Recognition of a Devosia FDX-ACB domain by a nanobody

The target was an FDX-ACB domain-containing protein from Devosia, possibly a single domain of it. All structures and effects on binding described here were computed, and only experiments could confirm them.

Target sequence: MRDYVDTLSEELIARYKLHLETFMVDLWSSAGMIEFRVGFALRSEHKLHGFTLKVGAEEAITPAERRAVIDAVFLEIEDQLDEAISSNLLELN

Starting nanobody: EVQLVESGGGLVQTGGSLRLSCTASGSIVFAYGGGWYRQVPGTQYELVAGIASGGYLRYEDSVKGRFTISRDNAKNTLYLQMNSLKPEDTGMYYCAGIDARTLRLSWGQGTQVTVSS

The predicted pose of the binder on its target:
Amino acid sequence: MRDYVDTLSEELIARYKLHLETFMVDLWSSAGMIEFRVGFALRSEHKLHGFTLKVGAEEAITPAERRAVIDAVFLEIEDQLDEAISSNLLELN
Amino acid sequence: EVQLVESGGGLVQTGGSLRLSCTASGSIVFAYGGGWYRQVPGTQYELVAGIASGGYLRYEDSVKGRFTISRDNAKNTLYLQMNSLKPEDTGMYYCAGIDARTLRLSWGQGTQVTVSS
């Protein structure tokens, strides 16, 4: 799980290098759930964005299911990142 | 028990088009996001196209410009328009969604797409 998260994080950082000052994902497991604790900051603003995504991940999750869950999580991370970038470009002075 | 039903697969010639549909029921809601995956036999599932809860779209590089994912939240249906099909697109296609009650990823039974040369 961690290796694929690192791979997608590196790809995301490269894709958004002109906008992204920092990016981090931390994983926490509890009670059949996996929490993805996400943080990022944009170069154009001095504000840390943070959020948590929770997914159900039972004991019997397969490698293919694990990869698909991580894909879905990163799709939501990019949704949040794109929204933050778009809001910053519209800047409310 | 069955929460996701794919349809629209079939046999088509190279250069042809197909439109896949997936209707979700129960606690699976495509307004929270969804995706299409495919499996080449003996390999892992790969994300073909995804739509995030807020509408962000992602496509595998090999399908960009040819495939379009969309959803109709009123019908709780996810679509994949597949144009300019190639033999390499042959595979079993699955729609996937998040069960809002369990927060688990769910797949349907799959629909076969076969592209002949």

Numbering runs sequentially along each chain, without an antibody scheme, and all mutations were in the binder.

The starting design lay along a target helix. Framework residues Tyr37, Gln44, Tyr45 and Trp107 met the stretch from target Ala64 to Ala68, while the binder's CDR2 loop faced target Leu75 and the acidic Glu76, Glu78, Asp79 and Asp82. CDR3 reached from the helix to a strand, where binder Leu103 formed a backbone hydrogen bond with target Gly56.

Candidate 1. Thr102→Phe changed a residue at the edge of the interface, and Leu103→Asn replaced a side chain lying against target Met33, Lys54 and Val55. The modelled interaction became much weaker. No reliable pose emerged; a polar amide may have suited this largely nonpolar patch poorly.

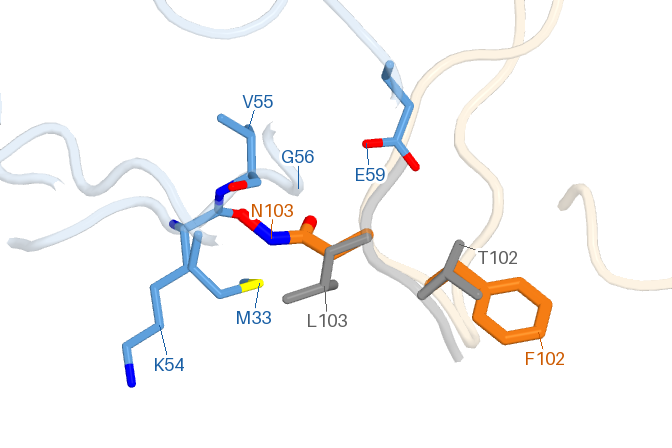
Leu103→Asn and Thr102→Phe near target Met33, Lys54 and Val55, with old side chains gray, new ones orange and target residues blue. Dashes in these pictures mark polar contacts in a single prediction; the description keeps to bonds found in a majority of the models.

Candidate 2. Leu103→Asp altered the same strand contact, Arg104→Thr a contact with target Gly56 and Glu58, and Leu105→Phe one with target Ala68 and Val69. The candidate was far inferior by the score and could not be placed with confidence. Burying a charge at position 103 was one plausible cost.

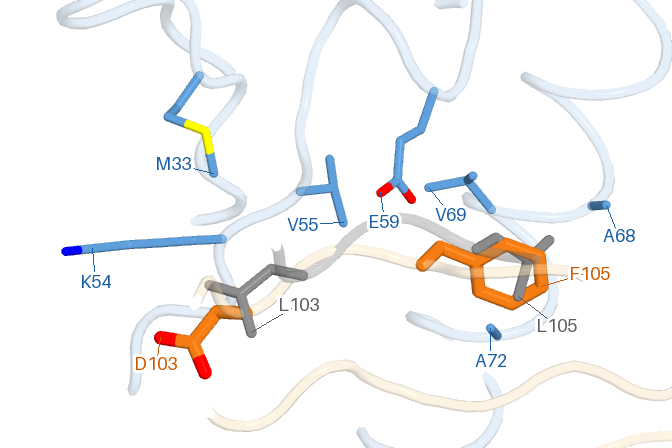
Leu105→Phe and Leu103→Asp beside target Met33, Val55, Ala68 and Val69.

Candidate 3. Ser53→His replaced a hydrogen-bond partner of target Glu76. Tyr56→Leu removed a ring that lay along the helix and hydrogen-bonded to target Tyr16 and Glu78. Predicted binding weakened sharply, and the pose became uncertain. Losing both hydroxyls beside an acidic surface may have contributed.

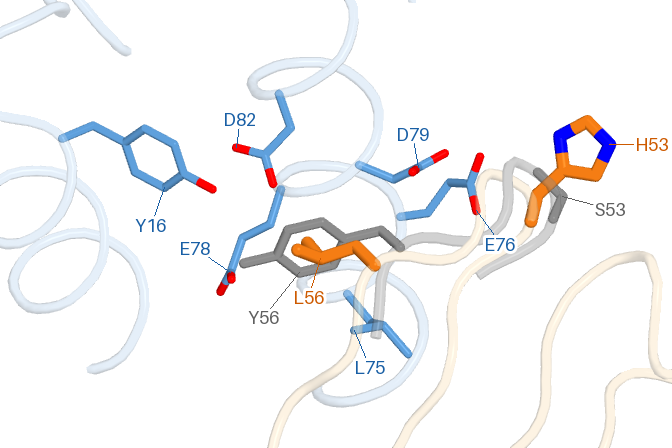
Tyr56→Leu and Ser53→His with target Tyr16, Glu76, Glu78 and Asp79.

Candidate 4. Ala52→Phe, Arg58→Asn and Leu103→Trp came together. The alanine had touched target Leu75 and Asp79, the arginine had paired with target Glu78, and the leucine had covered the strand. By the score, the result was far inferior. No convincing pose was found, perhaps because the large rings crowded the interface.

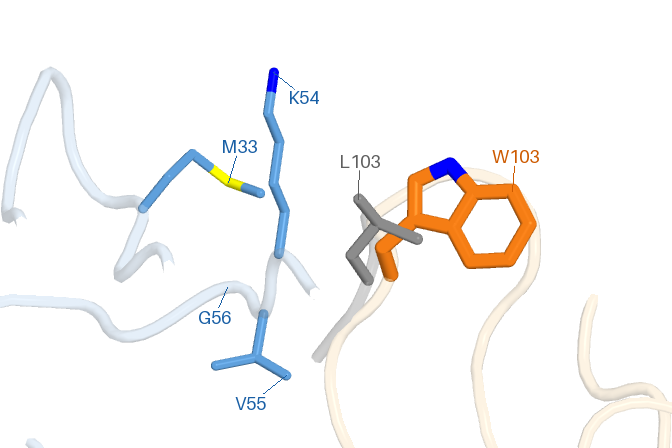
Leu103→Trp, superimposed on the earlier pose, near target Met33, Lys54 and Val55.

Candidate 5. Gly34→Ala changed a residue that grazed target Leu75, Ala52→Gly removed the methyl against target Leu75 and Asp79, and Gly54→Arg added a side chain where the backbone bonded to Asp79. The modelled interaction became stronger, and this became the working design. Arg54 kept the backbone bond and formed a salt bridge with target Glu83, while Gly52 made little contact. Binder Tyr32 engaged target Leu53 and Lys54, although some hydrogen bonds elsewhere disappeared. A positive charge probably suited the acidic helix, but no mutation was tested alone.

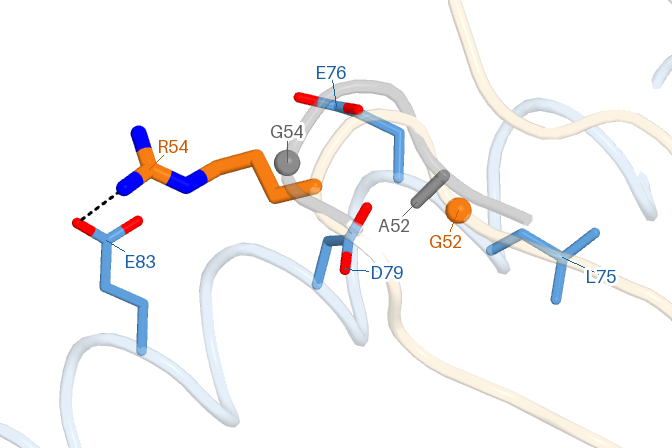
Gly54→Arg and Ala52→Gly beside target Leu75, Asp79 and Glu83.

Candidate 6. Gly50→Glu, close to target Leu75, accompanied Arg54→Gln at the Glu83 salt bridge and Ile98→Gly, where isoleucine rested on target Val69 and Ala72. The modelled interaction was much weaker than the working design's, with no dependable pose. Lost nonpolar packing and a more negative binder were both possible causes.

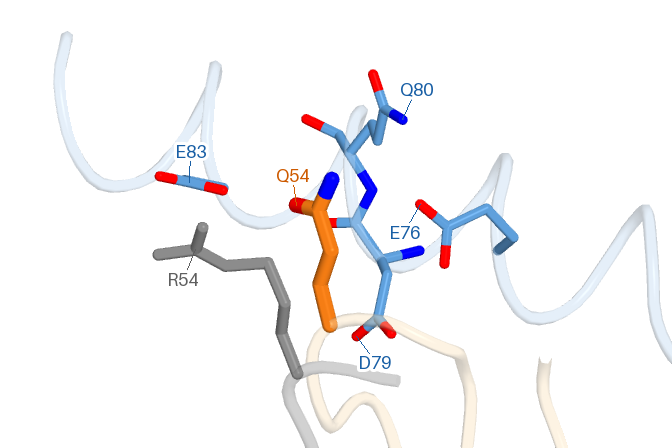
Arg54→Gln, overlaid on the earlier pose, with target Asp79, Gln80 and Glu83.

Candidate 7. Ile51→Lys changed a marginal neighbor of target Leu75, Arg58→Thr removed a positive charge near target Arg15, and Ile98→Pro altered the contact with target Val69 and Ala72. This combination proved far inferior by the score. Pro98 retained only Ala72, and binder Gly33 lost its backbone bond to that residue, suggesting a poorer fit against the helix.

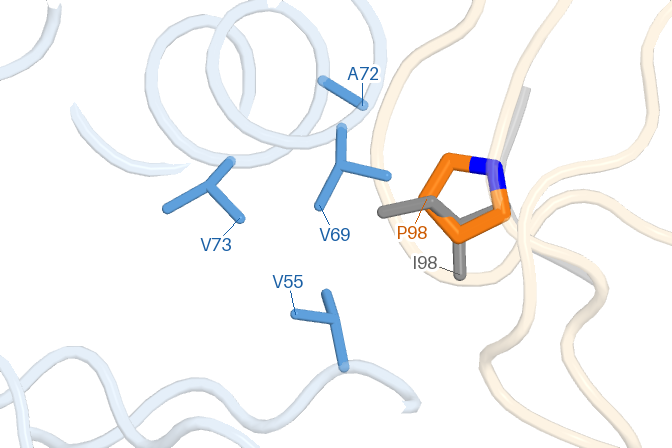
Ile98→Pro among target Val55, Val69, Ala72 and Val73.

Candidate 8. Gly50→Ala and Gly55→Leu enlarged residues that skimmed target Leu75 and Asp79, while Arg104→Gly removed a salt bridge to target Glu58. The computed interaction weakened greatly. The binder adopted a different pose, with Ala50 against target Leu90, so the original arrangement had presumably become less favorable.

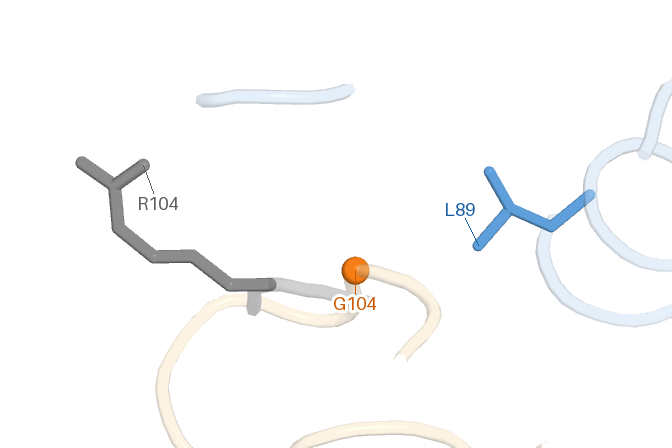
Arg104→Gly near target Leu89, with the old binder superimposed on the new pose.

Candidate 9. Gly52→Thr added bulk near target Leu75 and Asp79, Arg54→Met removed the charge facing target Glu83, and Leu103→Val shortened the side chain on the strand. Predicted binding was much weaker, and the pose shifted. Thr52 hydrogen-bonded to target Asp79, but Met54 lost Glu83 and Val103 lost target Met33 and Lys54. The losses apparently outweighed the gain.

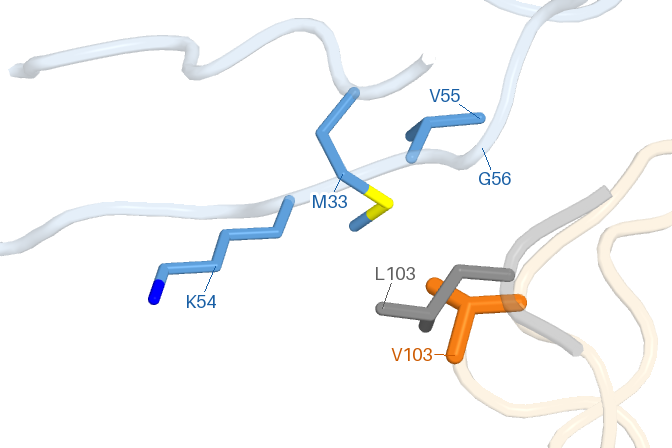
Leu103→Val beside target Met33, Lys54, Val55 and Gly56.

Candidate 10. Tyr32→Leu replaced a ring touching target Leu53, Lys54, Val73 and Glu76, and Gly33→Met changed the residue whose backbone bonded to target Ala72. The pair was far inferior by the score. No pose was trustworthy, but leucine could not have reproduced tyrosine's hydrogen bond to the target Lys54 backbone, and methionine may have lacked room.

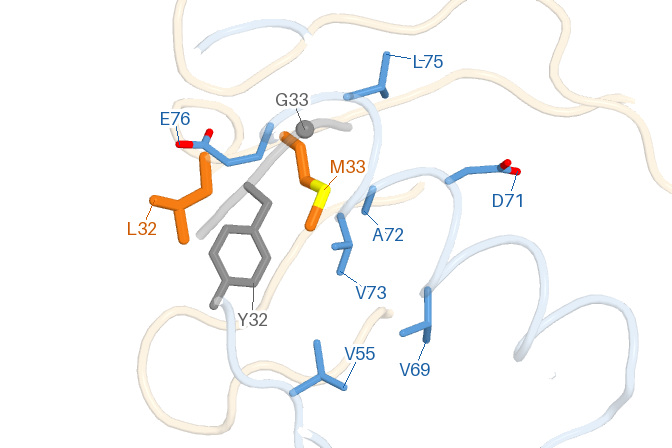
Tyr32→Leu and Gly33→Met, placed on the earlier pose, near target Val55, Ala72, Val73 and Glu76.

Candidate 11. Val29→Phe and Leu57→Thr changed residues with no persistent target contact. The candidate was superior by the score and became the working design. Neither new residue made steady contact, although binder Ser53 regained a backbone bond to target Glu76. Direct contacts did not explain the gain; an effect on loop shape was possible.

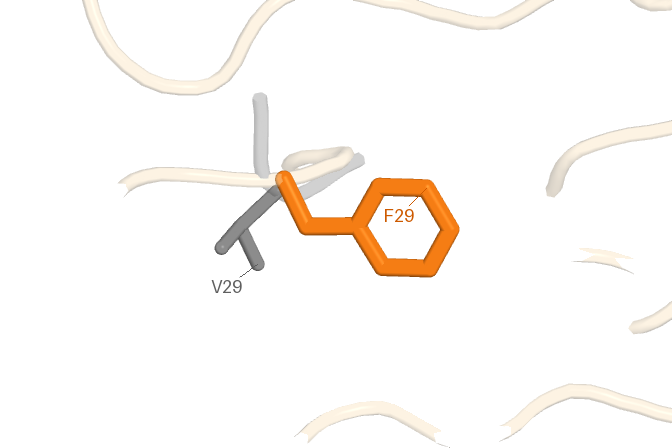
Val29→Phe, with no target residue near enough to be drawn.

Candidate 12. Phe29→Ile and Thr57→Leu changed those same noncontacting positions, and Tyr56→Arg replaced the ring against target Glu78, Asp79 and Asp82. The modelled interaction became weaker. Arg56 paired with target Glu78 but also approached target Arg15, and binder Ser53 lost its regained bond. Repulsion may have offset the new salt bridge.

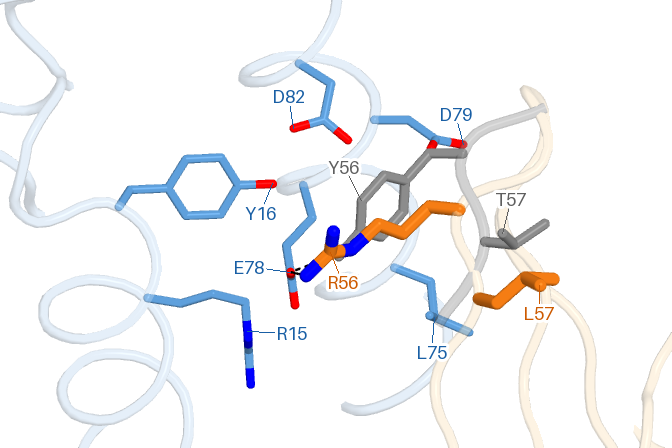
Tyr56→Arg and Thr57→Leu with target Arg15, Glu78, Asp79 and Asp82.

Candidate 13. Gly33→Phe, at the backbone bond to target Ala72, came with Gly52→Gln, where glycine lightly touched target Leu75, Glu76 and Asp79. A large drop in predicted binding followed. Both side chains found contacts on the helix, but the Ala72 bond disappeared, as did those from binder Ser53 to target Glu76. The added bulk probably displaced the loops.

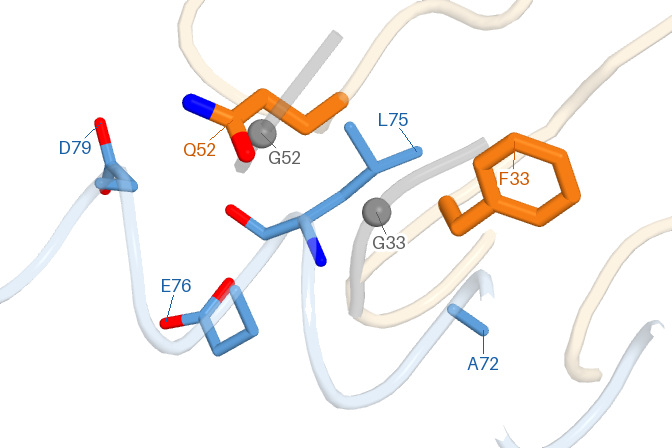
Gly33→Phe and Gly52→Gln beside target Ala72, Leu75, Glu76 and Asp79.

Candidate 14. Tyr32→Trp and Leu103→Ile exchanged similar side chains at positions that both touched target Lys54. The result was inferior by the score. Trp32 reached target Val55 and Val73 but lacked the hydrogen bond to Lys54, while Ile103 kept only the backbone bond to target Gly56. The strand seemed to need particular shapes and polar groups as well as hydrophobicity.

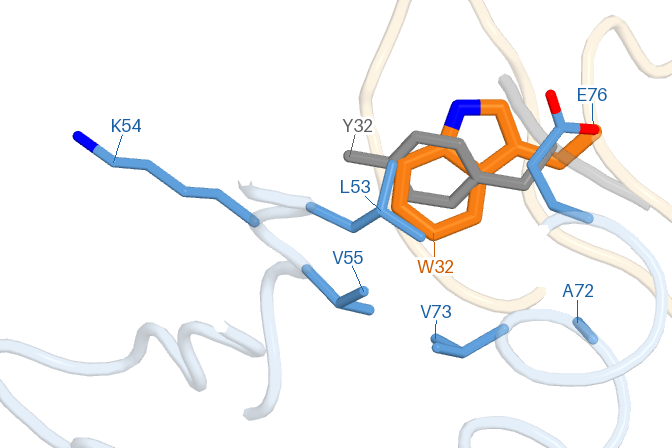
Tyr32→Trp among target Leu53, Lys54, Val55 and Val73.

Candidate 15. Tyr56→Asp replaced the ring on target Glu78, Asp79 and Asp82, and Ile98→Phe enlarged the residue on target Val69 and Ala72. The modelled interaction weakened markedly, leaving no well-defined pose. A carboxylate among acidic residues was a likely liability.

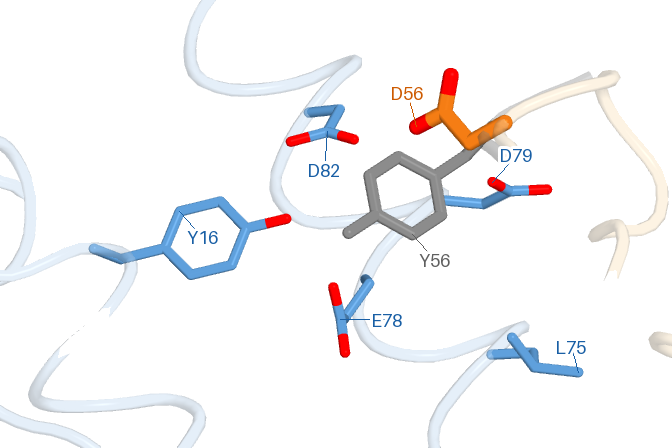
Tyr56→Asp near target Glu78, Asp79 and Asp82.

Candidate 16. Gly33→Ser and Gly50→Ala added small side chains near target Ala72 and Leu75, and Arg104→Ile replaced the charged partner of target Glu58. By the score, this was far inferior. Ser33 and Ala50 both touched Leu75, which apparently did not repay the loss of the Ala72 backbone bond and the Glu58 salt bridge.

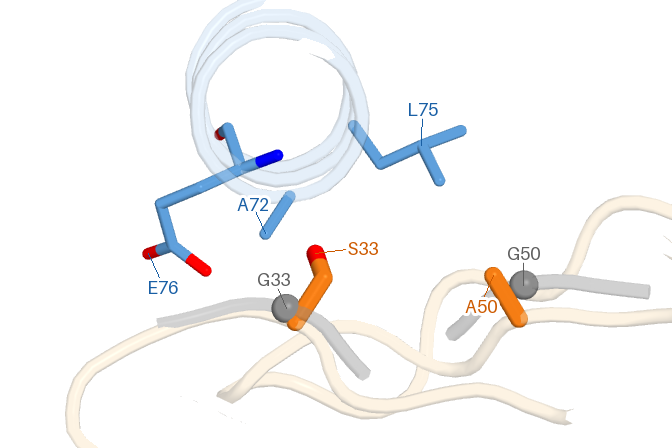
Gly33→Ser and Gly50→Ala with target Ala72, Leu75 and Glu76.

Candidate 17. Arg58→Tyr removed a salt bridge to target Glu78, while Ile98→Met and Leu105→Phe changed side chains lying on the helix around target Val69. Computed binding became much weaker. Tyr58 made little contact, Met98 moved to target Val55, and Phe105 no longer touched target Glu65. Reduced contact with the helix was a plausible cause.

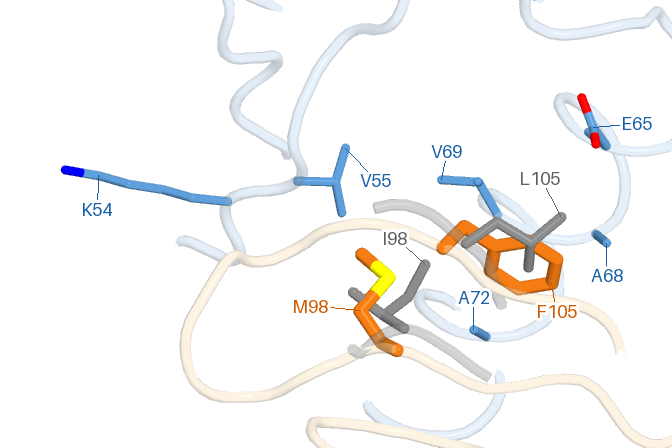
Leu105→Phe and Ile98→Met near target Val55, Glu65, Ala68 and Val69.

Candidate 18. Gly50→Trp and Gly52→Arg enlarged residues that grazed target Leu75, and Leu105→Phe changed the contact with target Glu65, Ala68 and Val69. The modelled interaction was weaker. Phe105 kept those contacts, Trp50 lay on target Ala72 and Leu75, and Arg52 formed salt bridges with target Asp79 and Asp82. However, binder Gly33 and Ser53 lost backbone bonds, suggesting that the new contacts disturbed the close fit.

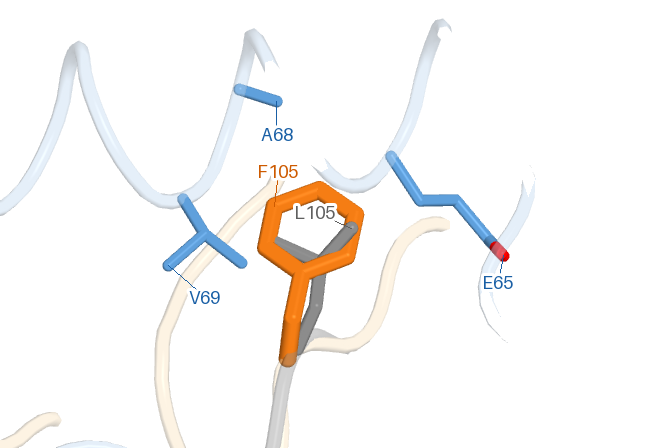
Leu105→Phe beside target Glu65, Ala68 and Val69.

The best design was candidate 11, carrying Val29→Phe, Gly34→Ala, Ala52→Gly, Gly54→Arg and Leu57→Thr. It was far superior to the start by the score, and its interface was predicted with moderate confidence.

Final sequence: EVQLVESGGGLVQTGGSLRLSCTASGSIFFAYGAGWYRQVPGTQYELVAGIGSRGYTRYEDSVKGRFTISRDNAKNTLYLQMNSLKPEDTGMYYCAGIDARTLRLSWGQGTQVTVSS

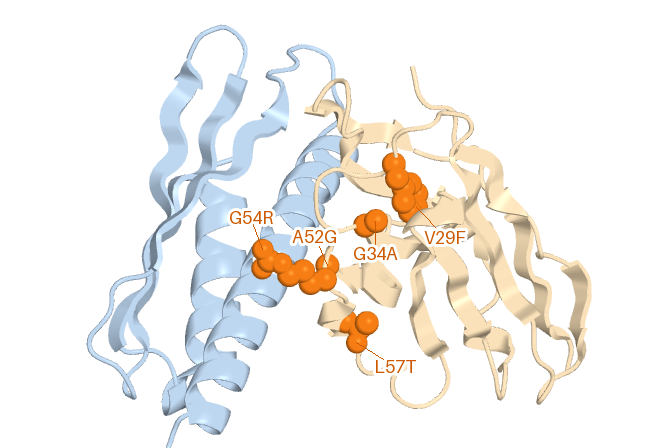
The final complex, with the target pale blue, the binder pale orange and side chains that differ from the start as orange spheres.

The predictions favored a binder that held both the target's helix and the neighboring strand, although every candidate combined mutations, so individual preferences remained inferences. On the strand, they favored binder Tyr32 for its ring and hydroxyl, and Leu103 for its nonpolar shape and backbone pairing. On the helix, they favored aliphatic Ile98 and Leu105 around target Val69, supported by the framework, and the hydroxyls of Ser53 and Tyr56 against target Glu76 and Glu78. Arginines at binder positions 54, 58 and 104 complemented target Glu83, Glu78 and Glu58, respectively.

Glycine was favored at binder positions 33, 50 and 52, probably because it allowed a close approach. The changes to avoid were acidic side chains facing the acidic helix, polar or differently shaped residues at position 103, and added bulk that gained contacts at the expense of backbone hydrogen bonds.